# Design review: a minibinder against the CS domain of Drosophila cytosolic prostaglandin E synthase

The target was the CS domain of cytosolic prostaglandin E synthase from Drosophila melanogaster.

Target sequence: LIPPPVSWAQRNDLIYVIIDVECKDIEHKVTEKTFTFKGVNVLDPSKKYEVTLNFLHEVDPEKVTSKNIGRCLEFTIPKKAAGPYWSSLT

Starting binder sequence: QSYFDDEAYRKSRIYRKGNDLYIEFSAPYSDENEDEFMRAALMRAIDYAQRRGKRAQGQYAEPIDPNTMAFVFRLQ

Predicted structure:
């Protein structure tokens, strides 16, 4: 019901999206133009997170990976086309 | 995670130019390991930004020389 804290970074061919809170009951989906995330705060289960990010440009959802690094969840999302840096995430 | 304990992470330089945060790694790197350096830079930038009530928004990576890459973040 509330947006999670989100940070991000990019390379010429990749987007990194970080959910900067430890979550359980995680659901996520990436399409060519969107990233959807749901999760529950591990330390306070009354905090339920949901966010949809509408990407500025297209990504490749078939090659998305994720990594739980403890305090946060990292998504690696390839850009559909490598090229100039995005001026913003959304 | 190994990124936070890596020697490269411990050797990175961090400094500001206005609202931009620069994190430089001085280590041999390639396209194969640039991903590891970017992740380390991002985590350090998030830590830096959170101490100031902000989020890190990565803008670009810039090779300074063959053994140095700078990662640039906007703090927002």
């Amino acid at each position: 019901l509330i947006p999670p804290p989100v940070s991000w970074a990019q390379r010429n061919d990749l987007i990194y999206v970080i959910i900067d809170v430890e979550c359980k009951d995680i659901e996520h989906k990436v399409t060519e133009k969107t990233f959807t995330f749901k999760g529950v705060n591990v330390l306070d289960p009354s905090k339920k997170y949901e966010v949809t990010l509408n990407f500025l440009h297209e990504v490749d959802p078939e090659k998305v990976t994720s990594k739980n690094i403890g305090r946060c969840l990292e998504f690696t999302i390839p850009k559909k086309a490598a090229g100039p840096y995005w001026s913003s995430l959304t | 995670q190994s990124y936070f304990d890596d020697e490269a992470y411990r050797k990175s330089r961090i400094y500001r130019k206005g609202n931009d945060l620069y994190i430089e790694f001085s280590a041999p790197y390639s396209d194969e390991n640039e991903d590891e350096f970017m992740r380390a830079a991002l985590m350090r930038a998030i830590d830096y930004a959170q101490r100031r009530g902000k989020r890190a928004q990565g803008q670009y990576a810039e090779p300074i020389d063959p053994n140095t890459m700078a990662f640039v973040f906007r703090l927002q």

All structures and binding changes described here were predicted by computer rather than measured in the lab.

## Trial 1: Q50->G

The binder's Q50, in helix 2, hydrogen-bonded to target D20. Q50->G left the design a stronger predicted binder and became the baseline. G50 made no lasting contact, while binder M43 shifted from target I18 to R71. The glutamine's hydrogen bond was evidently dispensable, though the contacts did not explain the gain.

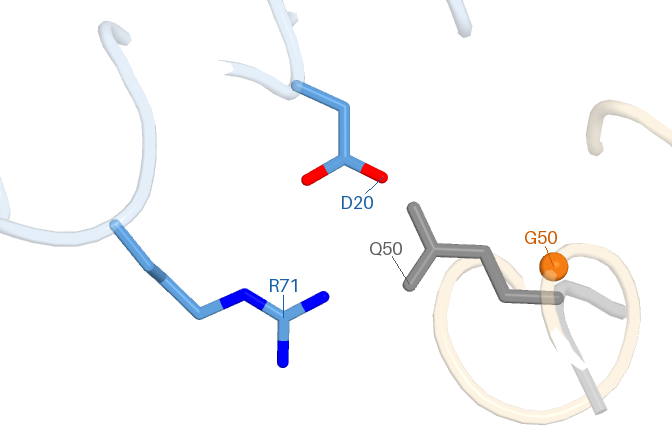
Q50->G beside target D20 and R71, with the old side chain in gray, the new residue in orange and target residues in blue. Throughout, dashed lines are the polar contacts of just the one model drawn; the discussion ignores those that don't recur across predictions.

## Trial 2: Q57->E and Q59->A

Binder Q57, in strand 3, lay against target W8 and hydrogen-bonded to it, while loop residue Q59 only grazed target Q10 and Y85. What Q57->E and Q59->A produced was essentially unaltered predicted binding, so neither was kept.

E57 stayed against target W8 without the hydrogen bond. A59 touched target A9 and formed a backbone hydrogen bond with Q10. Binder D31 and R55 gained salt bridges to target R11 and D20, respectively, but binder A56 lost its hydrogen bond to target S7. The gains and losses may have offset each other.

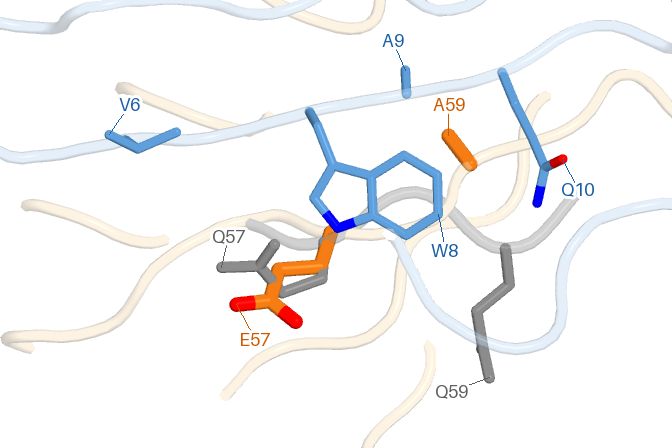
Q59->A and Q57->E with target V6, W8, A9 and Q10.

## Trial 3: D35->L, L42->A and Q57->Y

In the binder's helix 2, D35 formed a salt bridge with target R11 and a hydrogen bond with Y16, and L42 rested on target A9 and I18. Binder Q57 contacted target W8. Once D35->L, L42->A and Q57->Y were introduced, the predicted interaction weakened sharply, and the baseline stood.

The binder could no longer be placed reliably, so no new contacts could be assigned. Removing a charge pair and shrinking a hydrophobic anchor were both plausible causes, but no swap was tested alone.

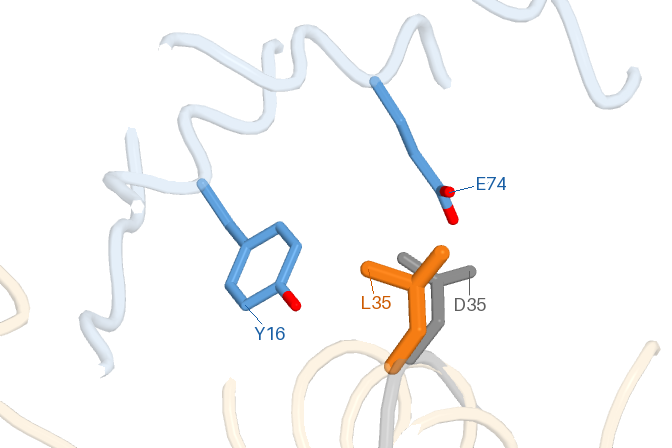
D35->L near target Y16 and E74, with the old binder superimposed on the new pose.

## Trial 4: M43->L and A56->G

Binder M43, in helix 2, leaned on target R71 and C72. In strand 3, the backbone of A56 hydrogen-bonded to target S7 and W8. In the modelled complex, the variant with M43->L and A56->G bound about as favorably as the baseline and was set aside.

L43 merely brushed target I69, and binder R39 lost its polar links to target E74 and T76, while binder F71 and F73 reached target A9 and S7. G56 kept both hydrogen bonds, suggesting that this position worked mainly through its backbone.

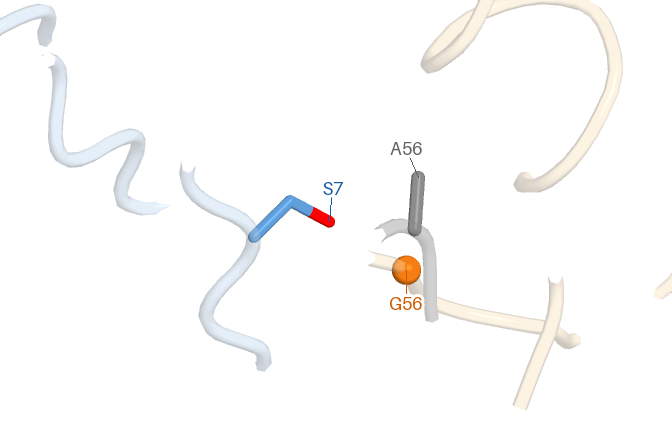
A56->G beside target S7.

## Trial 5: Q57->E

Binder Q57, which packed against and hydrogen-bonded to target W8, was now changed alone. Q57->E left the design about as good a predicted binder as before and was not retained. E57 preserved both interactions, probably because glutamate has nearly the same shape as glutamine and can also accept a hydrogen bond.

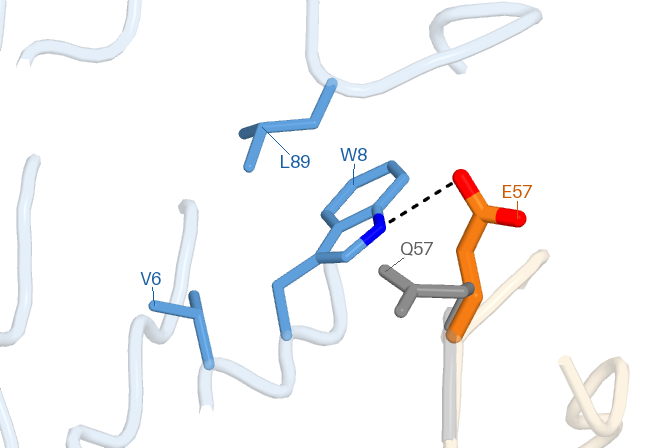
Q57->E with target V6, W8 and L89.

## Trial 6: I46->V and G50->R

In helix 2, binder I46 touched target S7, I18 and D20, whereas G50 had no regular partner. What I46->V and G50->R produced was tighter predicted binding, and both entered the baseline.

The smaller V46 retained only target I18. R50 formed a salt bridge with target D20, despite lying near the like charge of target R71, and binder L42 extended its packing to target Y16. The new charge pair was an appealing explanation, but a better fit of the helix around valine could also have contributed.

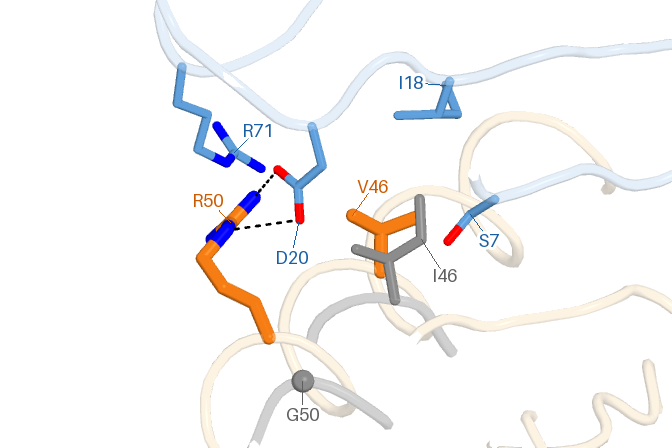
I46->V and G50->R with target S7, I18, D20 and R71.

## Trial 7: V46->Q

Binder V46 sat against target I18. Once V46->Q was introduced, the computed interaction weakened drastically, and valine stayed. No trustworthy bound arrangement emerged. Since isoleucine and valine had both been accommodated, the likely problem was pressing a longer, polar side chain against a hydrophobic surface, where its amide would shed water without compensation.

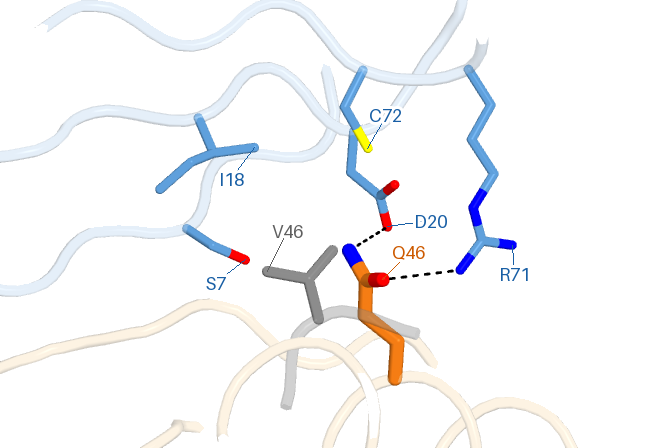
V46->Q with target S7, I18, D20, R71 and C72.

## Trial 8: L42->M, R50->H and R55->V

Binder L42 covered target A9, Y16 and I18, binder R50 paired with target D20, and R55 in the binder's strand 3 lay along target P5 and V6. In the modelled complex, the variant with L42->M, R50->H and R55->V probably bound less favorably than the baseline, and it was dropped.

M42 and V55 kept the old partners and added target E74 and S7, respectively. H50 touched and hydrogen-bonded to target D20 without a salt bridge, and the bridge from binder D47 to target R71 also disappeared. Histidine is mostly uncharged at neutral pH, so lost charge pairing may have outweighed the extra packing.

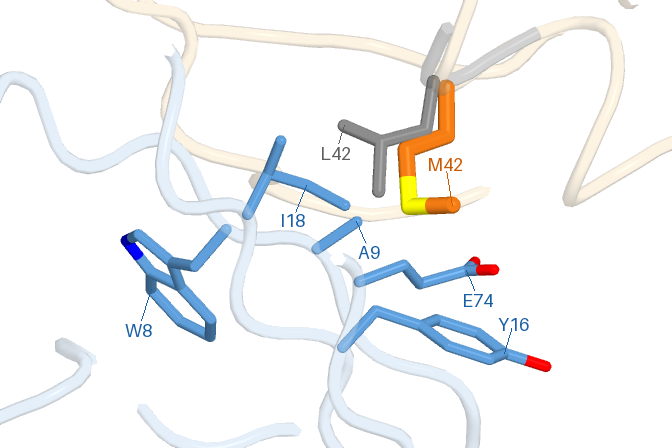
L42->M with target W8, A9, Y16, I18 and E74.

## Trial 9: L42->F and A61->V

Binder L42 contacted target A9, Y16 and I18, while A61 in strand 4 had no persistent contact. L42->F and A61->V left the design a roughly equal predicted binder, and the baseline was unchanged.

F42 spread further, onto target S7 and W8, and V61 skimmed target Y85. Binder E34 traded its salt bridge with target R11 for a hydrogen bond to Y85. The site seemed to have room for an aromatic ring, with no net benefit in this pairing.

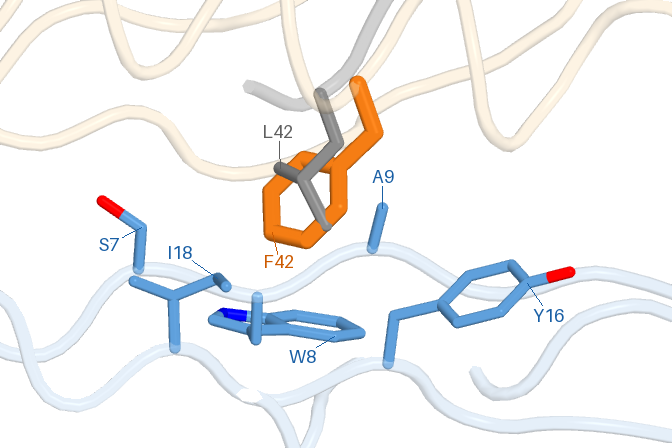
L42->F with target S7, W8, A9, Y16 and I18.

## Trial 10: M43->V

In this baseline, binder M43 rested on target I69 and C72. What M43->V produced was practically unaltered predicted binding, so methionine remained. V43 scarcely reached target I69, and binder D47 lost its bridge to target R71, but binder Y3 settled against target K67 and I69. Together with trial 4, this suggested that the methionine's packing was modest in value or readily replaced.

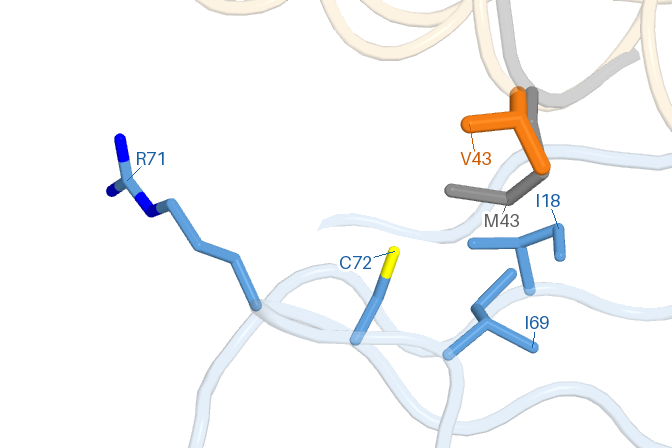
M43->V with target I18, I69, R71 and C72.

## Trial 11: Q57->E

Binder Q57 still lay against target W8, though now without a hydrogen bond. Once Q57->E was introduced, the predicted interaction strengthened, and the swap joined the baseline.

E57 also simply packed against target W8, so the contacts offered no explanation. The same swap had been neutral in trial 5, before the binder carried V46 and R50, which suggested that its value depended on the surrounding sequence.

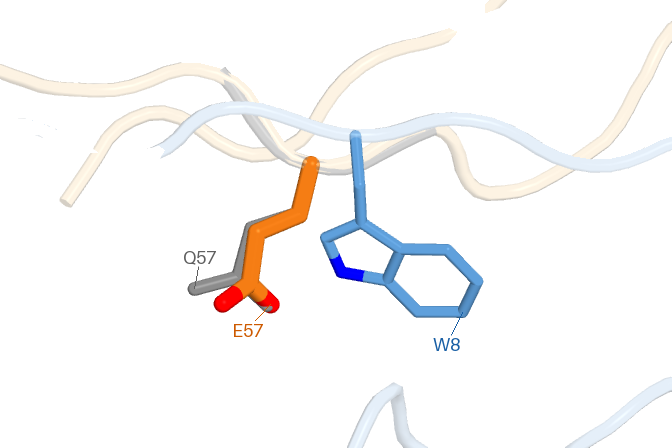
Q57->E beside target W8.

## Trial 12: S26->A, R51->K and Q59->A

The binder's loop residues S26 and Q59 and its helix 2 residue R51 all lacked stable target contacts. In the modelled complex, the variant with S26->A, R51->K and Q59->A bound slightly more favorably than the baseline and replaced it.

Of the new residues, only A59 met the target, at A9. Binder D31 also gained a backbone hydrogen bond to target R11, and binder Y60 packed against target Y85. The small hydrophobic contact might have helped, but Q59->A was never isolated and had been part of a neutral pair in trial 2.

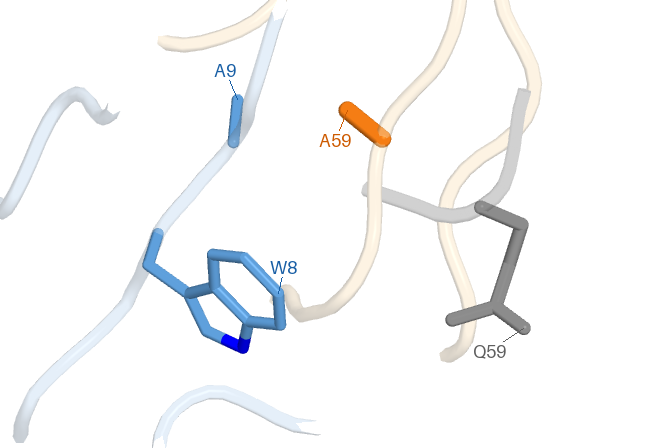
Q59->A with target W8 and A9.

## Trial 13: I14->V and D65->S

Neither I14 in the binder's strand 1 nor D65 in its strand 4 consistently touched the target. I14->V and D65->S left the design a weaker predicted binder, and the pair was discarded.

The new residues also stayed out of the interface. Binder F4 gained packing against target I69 and R71, while binder D31, R55 and Y60 lost contacts with target R11, P5 and Y85, respectively. The effect was presumably indirect, perhaps a shift in how the binder sat.

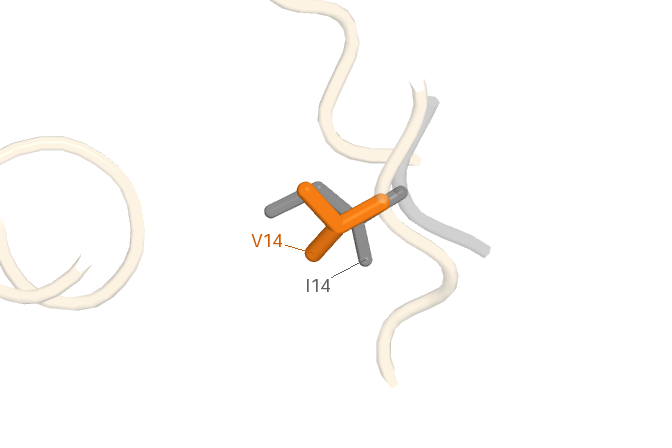
I14->V, with no target residue near enough to draw.

## Trial 14: I14->V

Binder I14, away from the interface, was next changed alone. What I14->V produced was much the same predicted binding, and isoleucine was retained. V14 found no target partner, and binder Y60 again lost its packing against target Y85. Neither this swap nor that lost contact therefore seemed sufficient to explain trial 13.

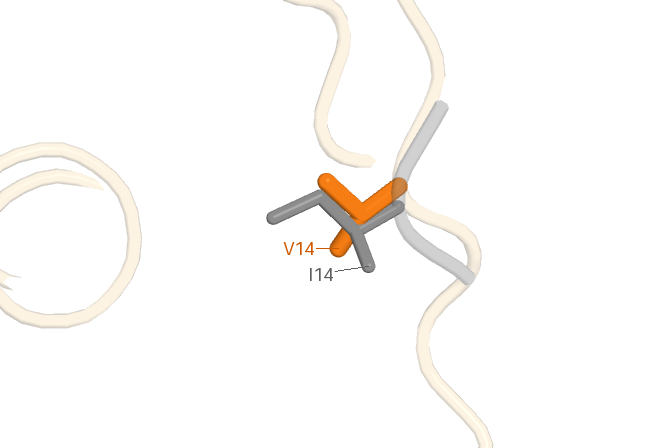
I14->V, with no target residue within drawing range.

## Trial 15: E36->R and D65->S

Binder E36, in helix 2, had no sustained target contact, and neither did D65. Once E36->R and D65->S were introduced, the computed interaction strengthened, and both were carried forward.

Neither new residue engaged the target directly. The binder's N-terminus did, with the Q1 backbone hydrogen-bonding to target K67 and binder Y3 lying on target K67 and I69. Meanwhile, binder D35 and R39 lost contacts with target Y16. How the swaps caused this was unclear, and D65->S, having appeared in both a loss and a gain, could not be called helpful by itself.

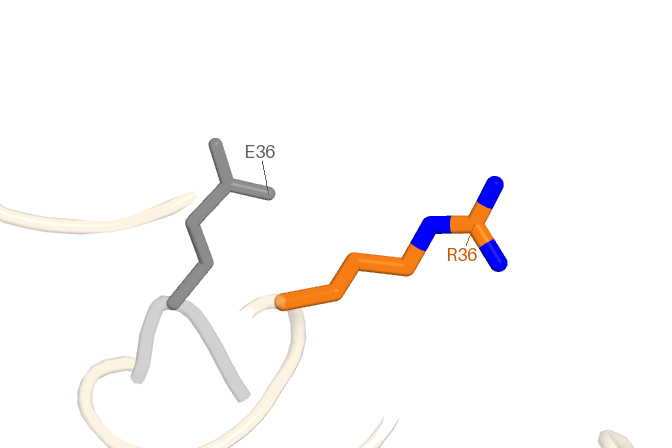
E36->R, with no target residue close enough to show.

## Trial 16: D31->E, R55->T and Y60->R

Binder D31 in helix 2 and Y60 in strand 4 lightly touched target R11 and Y85, respectively, and binder R55 lay on target P5 and V6. In the modelled complex, the variant with D31->E, R55->T and Y60->R bound about as favorably as the baseline and was not adopted.

E31 formed a salt bridge with target R11 as binder E34 lost its own, perhaps just exchanging one acid for another. R60 packed against target Y85. T55 kept target P5 and V6, so that packing did not appear to require arginine.

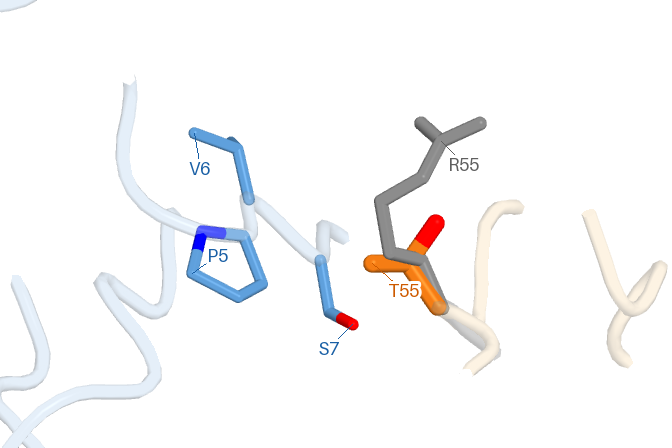
R55->T with target P5, V6 and S7.

## The final design

The best design was the baseline from trial 15: QSYFDDEAYRKSRIYRKGNDLYIEFAAPYSDENEDRFMRAALMRAVDYARKRGKRAEGAYAEPISPNTMAFVFRLQ

It differed from the start by S26->A, E36->R, I46->V, Q50->R, R51->K, Q57->E, Q59->A and D65->S. Its predicted binding was far better than the starting binder's, and its interface was modelled with confidence.

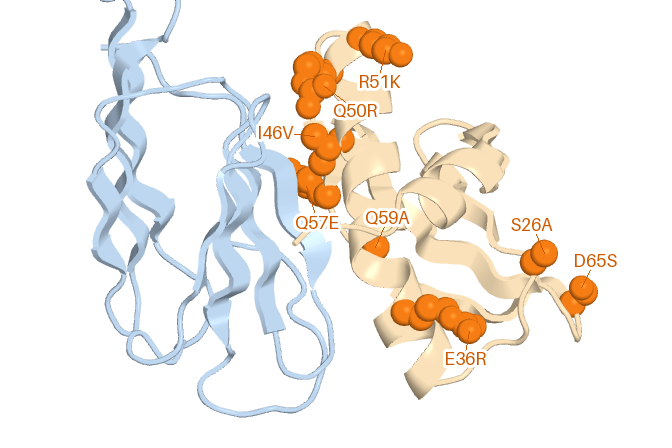
The whole final complex, with the target in pale blue, the binder in pale orange and side chains that differ from the start as orange spheres.

## What this target wanted from a binder

The predictions favored a helix with a hydrophobic center over target A9, Y16 and I18, supplied by binder M38, L42 and V46. Position 46 suited a branched aliphatic side chain, position 42 took leucine or phenylalanine, and position 43 tolerated smaller or branched hydrophobic residues.

Around that center, the favored designs carried complementary charges: binder E34 and D35 against target R11, binder D47 against target R71, and binder R50 against target D20. The backbones of binder A56 and G58 paired with that of target W8. Between them, glutamate was preferred at position 57 once V46 and R50 were present. Binder R55 covered target P5 and V6, and binder Y3 extended the interface to target K67 and I69.

The predictions argued most clearly against polar glutamine at binder position 46. They also disfavored the combination that removed the D35 charge and the L42 bulk and, less certainly, the one that replaced R50 with histidine. Extra contacts alone were a poor guide to predicted binding, since several variants gained them in one place only to lose others nearby.